Nanobody variants against a grass D-aminoacyl-tRNA deacylase

Target, D-aminoacyl-tRNA deacylase from Poaceae: MPDNLYGSLLVNCTYKGVPHLREDETPPQGGTPGWAAIPNPRIGPWLRLMQKIAAEQGLVPEFEITLEATHHGPVTSTPTMFVEIGSTEEYWGRQDAAQAIALVLRKGLGLEDGNDVGSWQGNGEKVLLGIGGGHYAPRHMDIVIKDGVWVGHLLSGYSLPMDTPSQVNGKTSGEVAGMWKHSIKVSYEATKAAFPGSEVIAHLDHKSFKGWQKNAVTSYLQEENIRIGKPSDFF

Starting nanobody, numbered sequentially along the chain: QVQLQESGGGLVQPGGSLRLSCAASGDINDDYDLGWYRQSPGKQRELVATIYGEGRTYHVYSVKGRFTISRENAKNAWYLQMNSLKPEDTGVYYCHAVGFFESPSWGQGTQVTVSS

Predicted starting complex, target first:
């Protein structure tokens, strides 16, 4: 195994637009400022399918099967996700990994037996909205890898700009400004749209927050009546 | 917010090379994703390359194999080595930094012109 490098089979939400940018800012990768794409409901189920196939094909643990936080992509009207061999170029030519991805696509799209994987049927009640963490989502992954868990957007700290607030005697003074509220709101609404009839529950990567950030996010979620879940609430 | 300053732009013939540098006013660490963007005449600003905090890189398809992004955190700097330049690469190049829980920071831009 490489000491410092892993191959990755990734399932990503397409995060079209840049909800953390103000309307008067130029989006760096295109898209619509202040907007979040509707996530593909298949992300959780296909992550689990990929993990099963990768294990059966002998790709684990050389390849890590993981979610990546949503990043920018082209503007589309259809929920989109990426399934890719990630990380470094030396792994991109691996035919065994490519064959595993092809099998995930065949089974996931129902091309083997007409039964696709991961269509939302309205029979699941809870959907995870991930808040916090970096480009990869290990704390959210601990939950999403469990059977039956649905996942919407994963908002990394890079999608949650929070202006450093004034401090008086080491305590936060006043409201925390920045686009973080908007990012959460539009991603929550997009997740609800992808999972009609569900309860969207926020899961926080607590270790990624400073105290004042966590307090602000928690207070906002409570104000908006968005339930904050612990891992057992999802399964 | 860090302040960013690009350097290294200029006029070069097709097939030539340039190395762009970005200097940051504050400490750059592993919590920063660093990038280069460009804006060609009549087009929107587009991503060219990103180097993440953990050292992984991403290059858009049109520059892959020709451009290489790198970073030197100890110098608060990152670079874009541009080889085999084409007229299509002409534009204003901006450096870009995104800190964890921070709004993006942009440089002022440096002109790159590829013409005979």

All structures, and all gains, losses and ties in binding, are computed estimates rather than measurements.

1. The first step applies G53A to the starting design, which serves as the reference until a variant surpasses it. Binder G53, in CDR2, has no steady target contact. The replacement has essentially no effect on predicted binding, and the reference stays. The added methyl group only grazes target Y158, probably too lightly to matter.

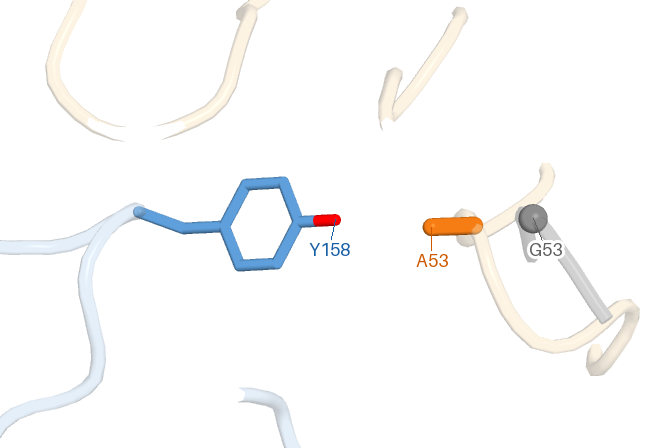
G53A beside target Y158, with the old side chain in gray, the new one in orange and target residues in blue. In every panel, a dashed line is a polar contact in that particular model; the description keeps to bonds found in a majority of the models.

2. Y52R, F100W and F101H are made together. In CDR2, Y52 rests against target H135. In CDR3, F100 contacts target G133, G157, Y158 and S208, while F101 forms backbone hydrogen bonds with target G157 and M162 and nestles among L160, F209 and Q213. The variant is predicted to bind far less strongly than the reference and is dropped. No reliable pose emerges. Polar histidine may suit the largely nonpolar site of F101 poorly, but the replacements cannot be separated.

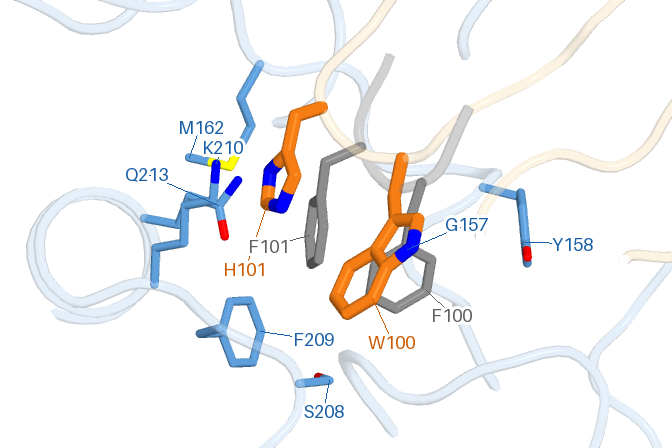
F100W and F101H, laid onto the reference pose, near target G157, Y158, M162 and F209.

3. R56Y replaces a CDR2 arginine that touches target S87 and hydrogen-bonds to target Y136. Predicted binding is worse than that of the reference, which is retained. The complex cannot be modelled with confidence, though the result suggests that an aromatic ring cannot substitute for arginine's flexible reach and positive charge.

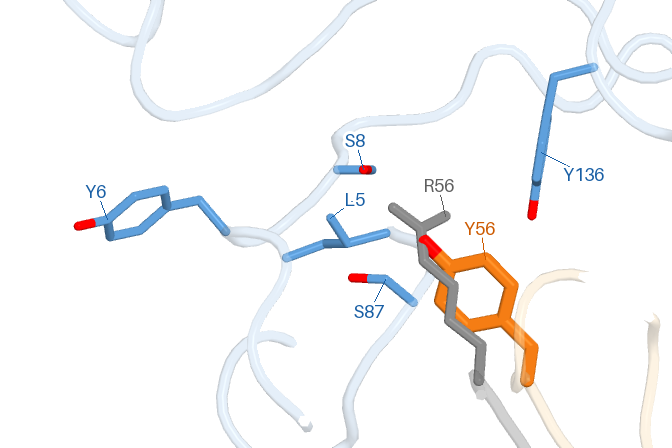
R56Y near target Y6, S8, S87 and Y136.

4. D33E lengthens a CDR1 side chain that hydrogen-bonds to target H135 and lies against H135 and Y158. The variant is a stronger predicted binder and becomes the reference. E33 keeps only the Y158 contact, and framework contacts with target P28, Q29 and W92 also disappear. These losses do not explain the gain.

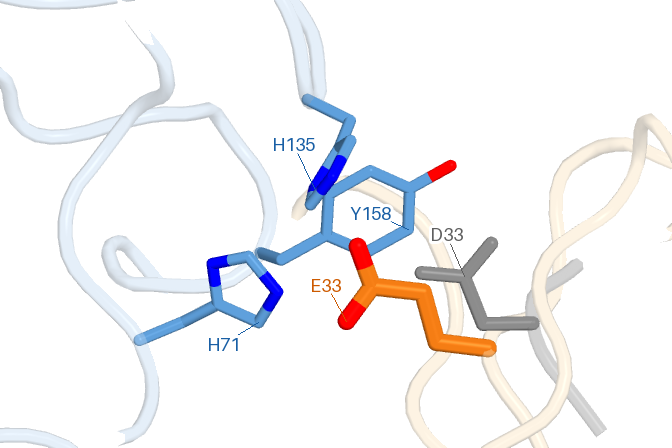
D33E near target H71, H135 and Y158.

5. Y52N is combined with E102Y and P104K in CDR3. Y52 contacts target H135, whereas E102 only brushes target P161, and P104 target H20 and L21. The combination greatly weakens predicted binding and is discarded. The pose is uncertain. Losing the ring at 52 or the proline's constraint on the loop could each contribute.

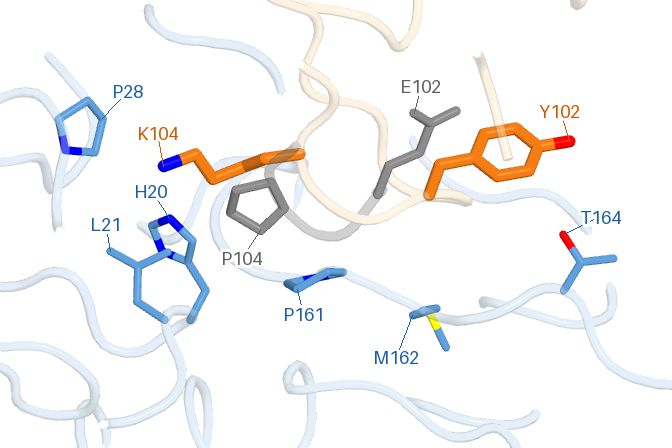
E102Y and P104K near target H20, L21 and P161.

6. This step makes D31N, F100Y and S103Y. The backbone of CDR1 residue D31 hydrogen-bonds to target Y158, F100 lies between target G133 and Y158, and CDR3 residue S103 scarcely reaches target P161 and D163. The variant is predicted to bind more strongly and becomes the reference. N31 retains the backbone bond, and Y100 adds a hydrogen bond to the backbone of target G134. Y103 rests on target P161 and hydrogen-bonds to R22, D163 and the M179 backbone. The pose shifts: binder L47 regains target Q29, binder E54 meets target Y136, and binder R56 switches its salt bridge from target E68 to E64. Both tyrosines plausibly help by pairing ring contact with hydrogen bonding, although this step isolates neither.

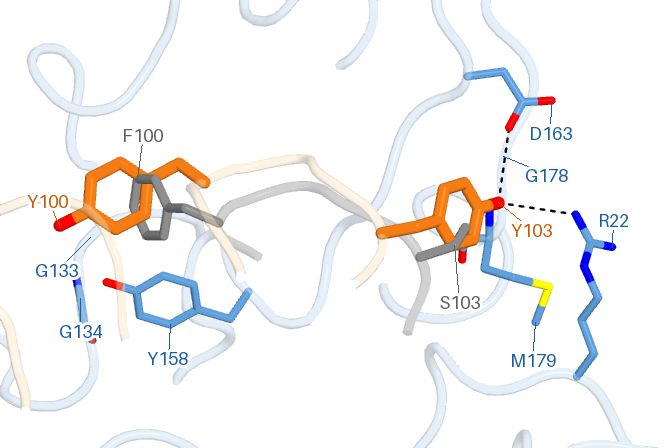
F100Y and S103Y near target R22, G134, Y158, D163 and M179.

7. Y32N changes a CDR1 residue that grazes target Y158, and F101L changes the ring seated among target L160, M162 and F209. Predicted binding is worse than that of the reference, which stays. N32 remains peripheral. L101 keeps the backbone bonds but no longer packs against target M162, and in the shifted pose binder Y100 trades its bond to target G134 for one to G133. Leucine may underfill the site, though Y32N could share responsibility.

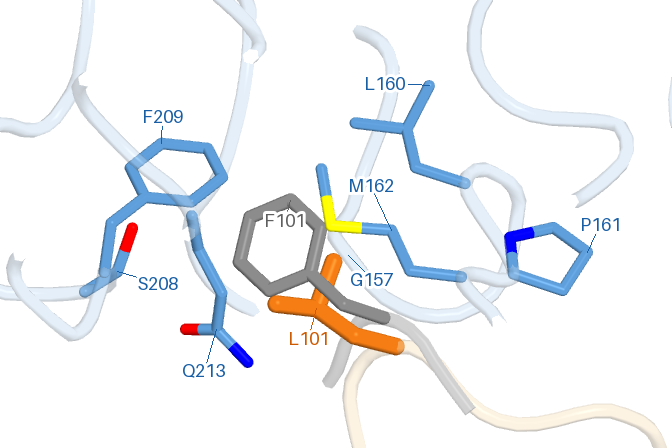
F101L among target G157, L160, M162, F209 and Q213.

8. Y103V alone removes the tyrosine that contacts target P161 and hydrogen-bonds to R22, D163 and M179. The variant is a weaker predicted binder and is not kept. Valine makes only glancing contact with target P161. This isolates a contribution from Y103, probably through its length and hydroxyl group.

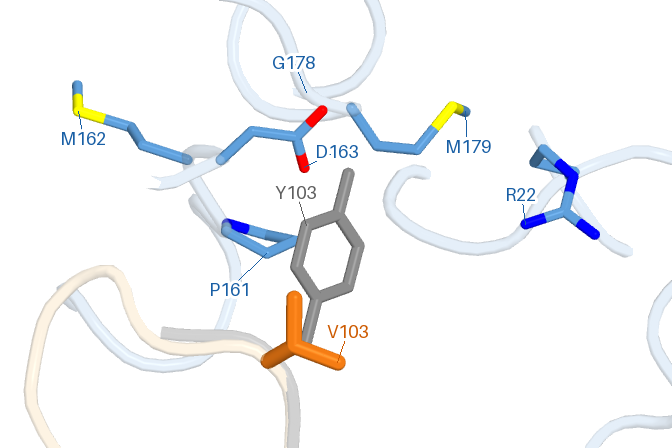
Y103V near target R22, P161, D163 and M179.

9. Y100L is paired with Y103V, replacing the tyrosines that bond to the target backbone at G134 and M179, respectively. The pair weakens predicted binding, so the reference stands. L100 keeps target G157 and Y158 but loses G133, G134 and S208, which binder F101 now touches. V103 hardly reaches the target. Since Y103V is unfavorable alone, the cost of Y100L is unresolved.

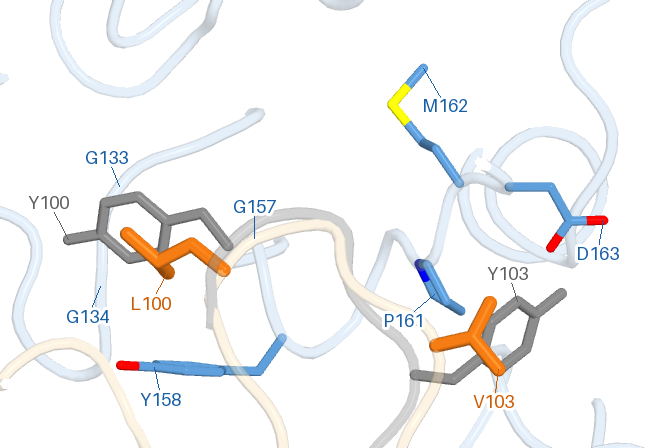
Y100L and Y103V near target G133, G134, Y158, P161 and D163.

10. E33D, E54D and Y103K alter residues resting on target Y158, Y136 and P161, respectively. The variant is predicted to bind less strongly and is set aside. In a shifted pose, D33 hydrogen-bonds to target H135 and Y158, while the shorter D54 nearly loses target Y136. K103 forms a salt bridge with target D163 but sits near the positive R22, which may offset that attraction. E33D also reverses the gainful replacement of step 4.

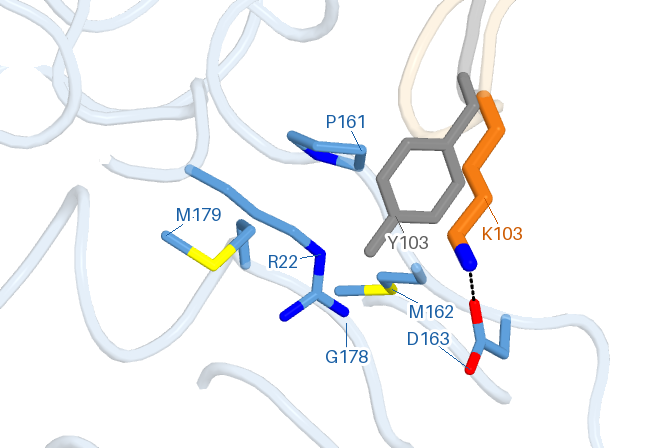
Y103K near target R22, P161, D163 and M179.

11. E54K and G99R introduce positive charges. E54, in CDR2, lies against target Y136, and G99, in CDR3, skims target G157 and Y158. Predicted binding is worse than that of the reference, which is unchanged. K54 leaves Y136 for target D3, and R99 only brushes target Y158. The lost Y136 contact or reduced loop flexibility without glycine may be responsible.

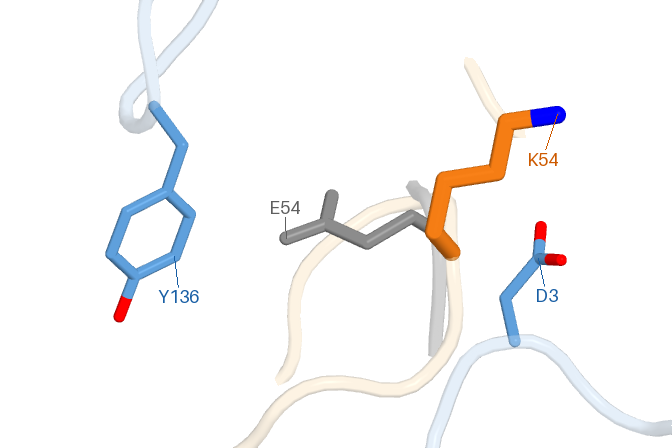
E54K near target D3 and Y136.

12. Y100L is combined with Y103S, removing the rings beside target G134 and P161. The variant is a weaker predicted binder and is not adopted. L100 reaches only target G157 and Y158, and S103 just grazes P161. New contacts from binder E33 to target H135 and binder F101 to target S208 do not compensate. A hydroxyl on so short a side chain apparently cannot reach the partners of Y103.

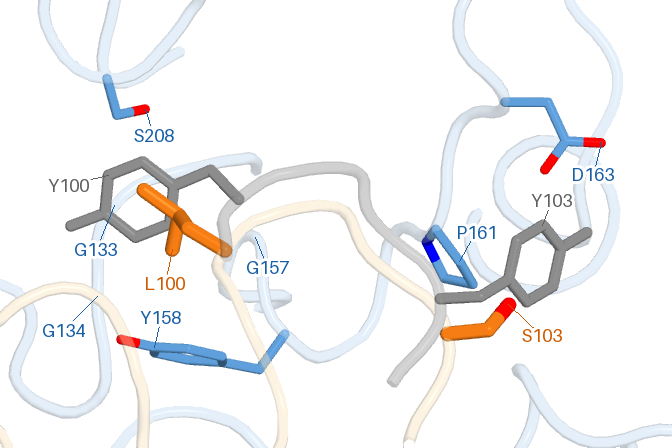
Y100L and Y103S near target G134, Y158, P161 and D163.

13. Y100F removes the hydroxyl near target G134, and F101P replaces the residue whose backbone pairs with target G157 and M162. Together they greatly weaken predicted binding, and the reference stays. No dependable pose is found. Proline is the likelier cause, since it lacks both an aromatic ring and a backbone NH donor, whereas F100 is accommodated in the starting design.

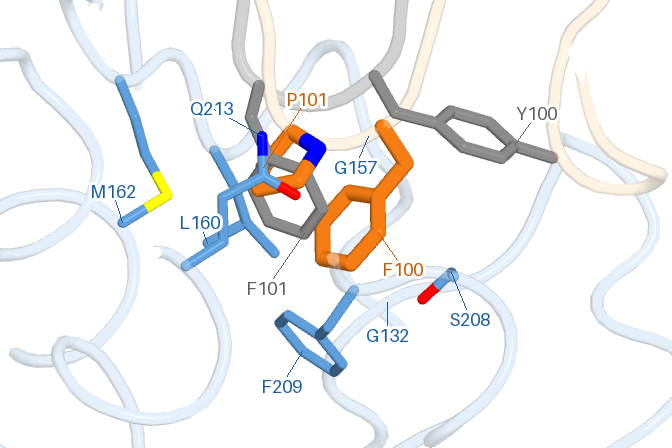
Y100F and F101P near target G157, L160, M162 and F209.

14. Y100W and F101Y enlarge the rings lying against target Y158 and F209, respectively. The variant is predicted to bind less strongly and is dropped. W100 hydrogen-bonds to target Y158 instead of G134. Y101 keeps the backbone pairing and adds hydrogen bonds to target G133 and S208. The pose shifts, however, and binder Y52 loses target H135. The extra bulk may displace the nanobody despite the added bonds.

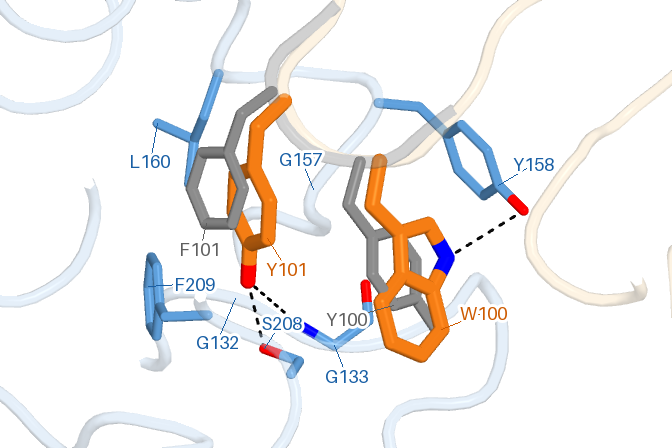
Y100W and F101Y near target G133, Y158, S208 and F209.

15. L34F in CDR1 is combined with G53A, and neither original residue contacts the target steadily. Predicted binding is better than that of the reference, and this variant takes its place. F34 has no steady contact either, and A53 only grazes target Y158, so the contacts do not explain the gain. G53A was neutral on the starting design, which hints at internal packing by F34, but L34F is never tested alone.

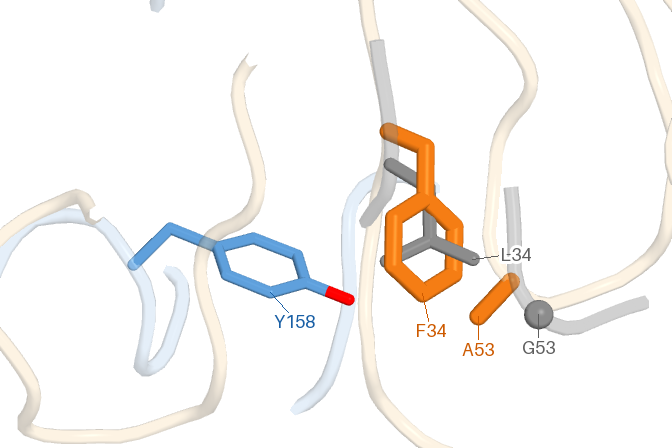
L34F and G53A, with target Y158.

16. Y52M replaces the CDR2 ring that lies against target H135 and Y136. The variant is about as effective a predicted binder as the reference, which is retained. M52 keeps both contacts, and binder E33 gains contact and a hydrogen bond with target H135. A sizeable nonpolar side chain appears sufficient here.

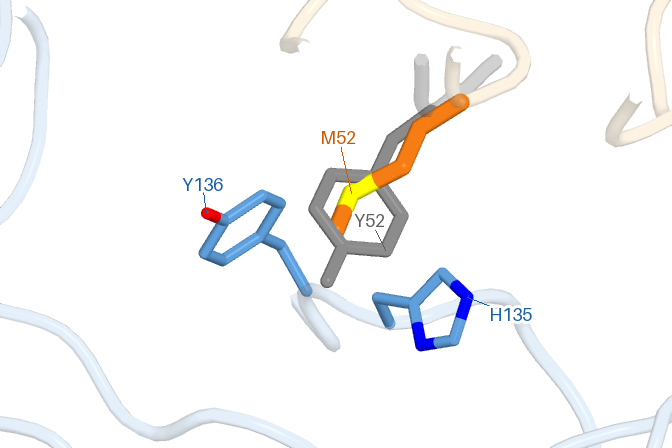
Y52M beside target H135 and Y136.

The best design comes from step 15 and carries D31N, D33E, L34F, G53A, F100Y and S103Y. It is predicted to bind far better than the starting nanobody, with moderate confidence in the modelled interface.

Final nanobody: QVQLQESGGGLVQPGGSLRLSCAASGDINDNYEFGWYRQSPGKQRELVATIYAEGRTYHVYSVKGRFTISRENAKNAWYLQMNSLKPEDTGVYYCHAVGYFEYPSWGQGTQVTVSS

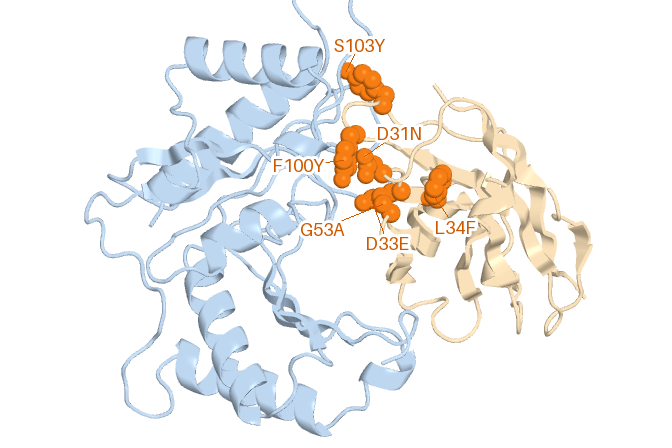
The final complex, with the target in pale blue, the binder in pale orange and side chains differing from the start as orange spheres.

The predictions favor an interface built on aromatic residues in CDR3. Binder F101 pairs its backbone with target G157 and M162 and fills the site formed by L160, F209 and Q213. Binder Y100 lies against target Y158 and bonds to the G134 backbone. Binder Y103 covers target P161 and bonds to the M179 backbone, although its bonds to R22 and D163 are absent from the final model.

Outside CDR3, the predictions favor arginine at binder position 56, which ends up hydrogen-bonded to target Y6 and S8 and salt-bridged to E64. They prefer glutamate over aspartate at 33, accept tyrosine or methionine at 52, and favor F34 together with A53.

The predictions argue against tyrosine at binder position 56 and valine at 103. Variants with leucine or tryptophan at 100, any tested substitute for F101, serine or lysine at 103, or arginine or asparagine at 52 also fare worse than their references, though always with other replacements present. Additional hydrogen bonds alone do not ensure better predicted binding.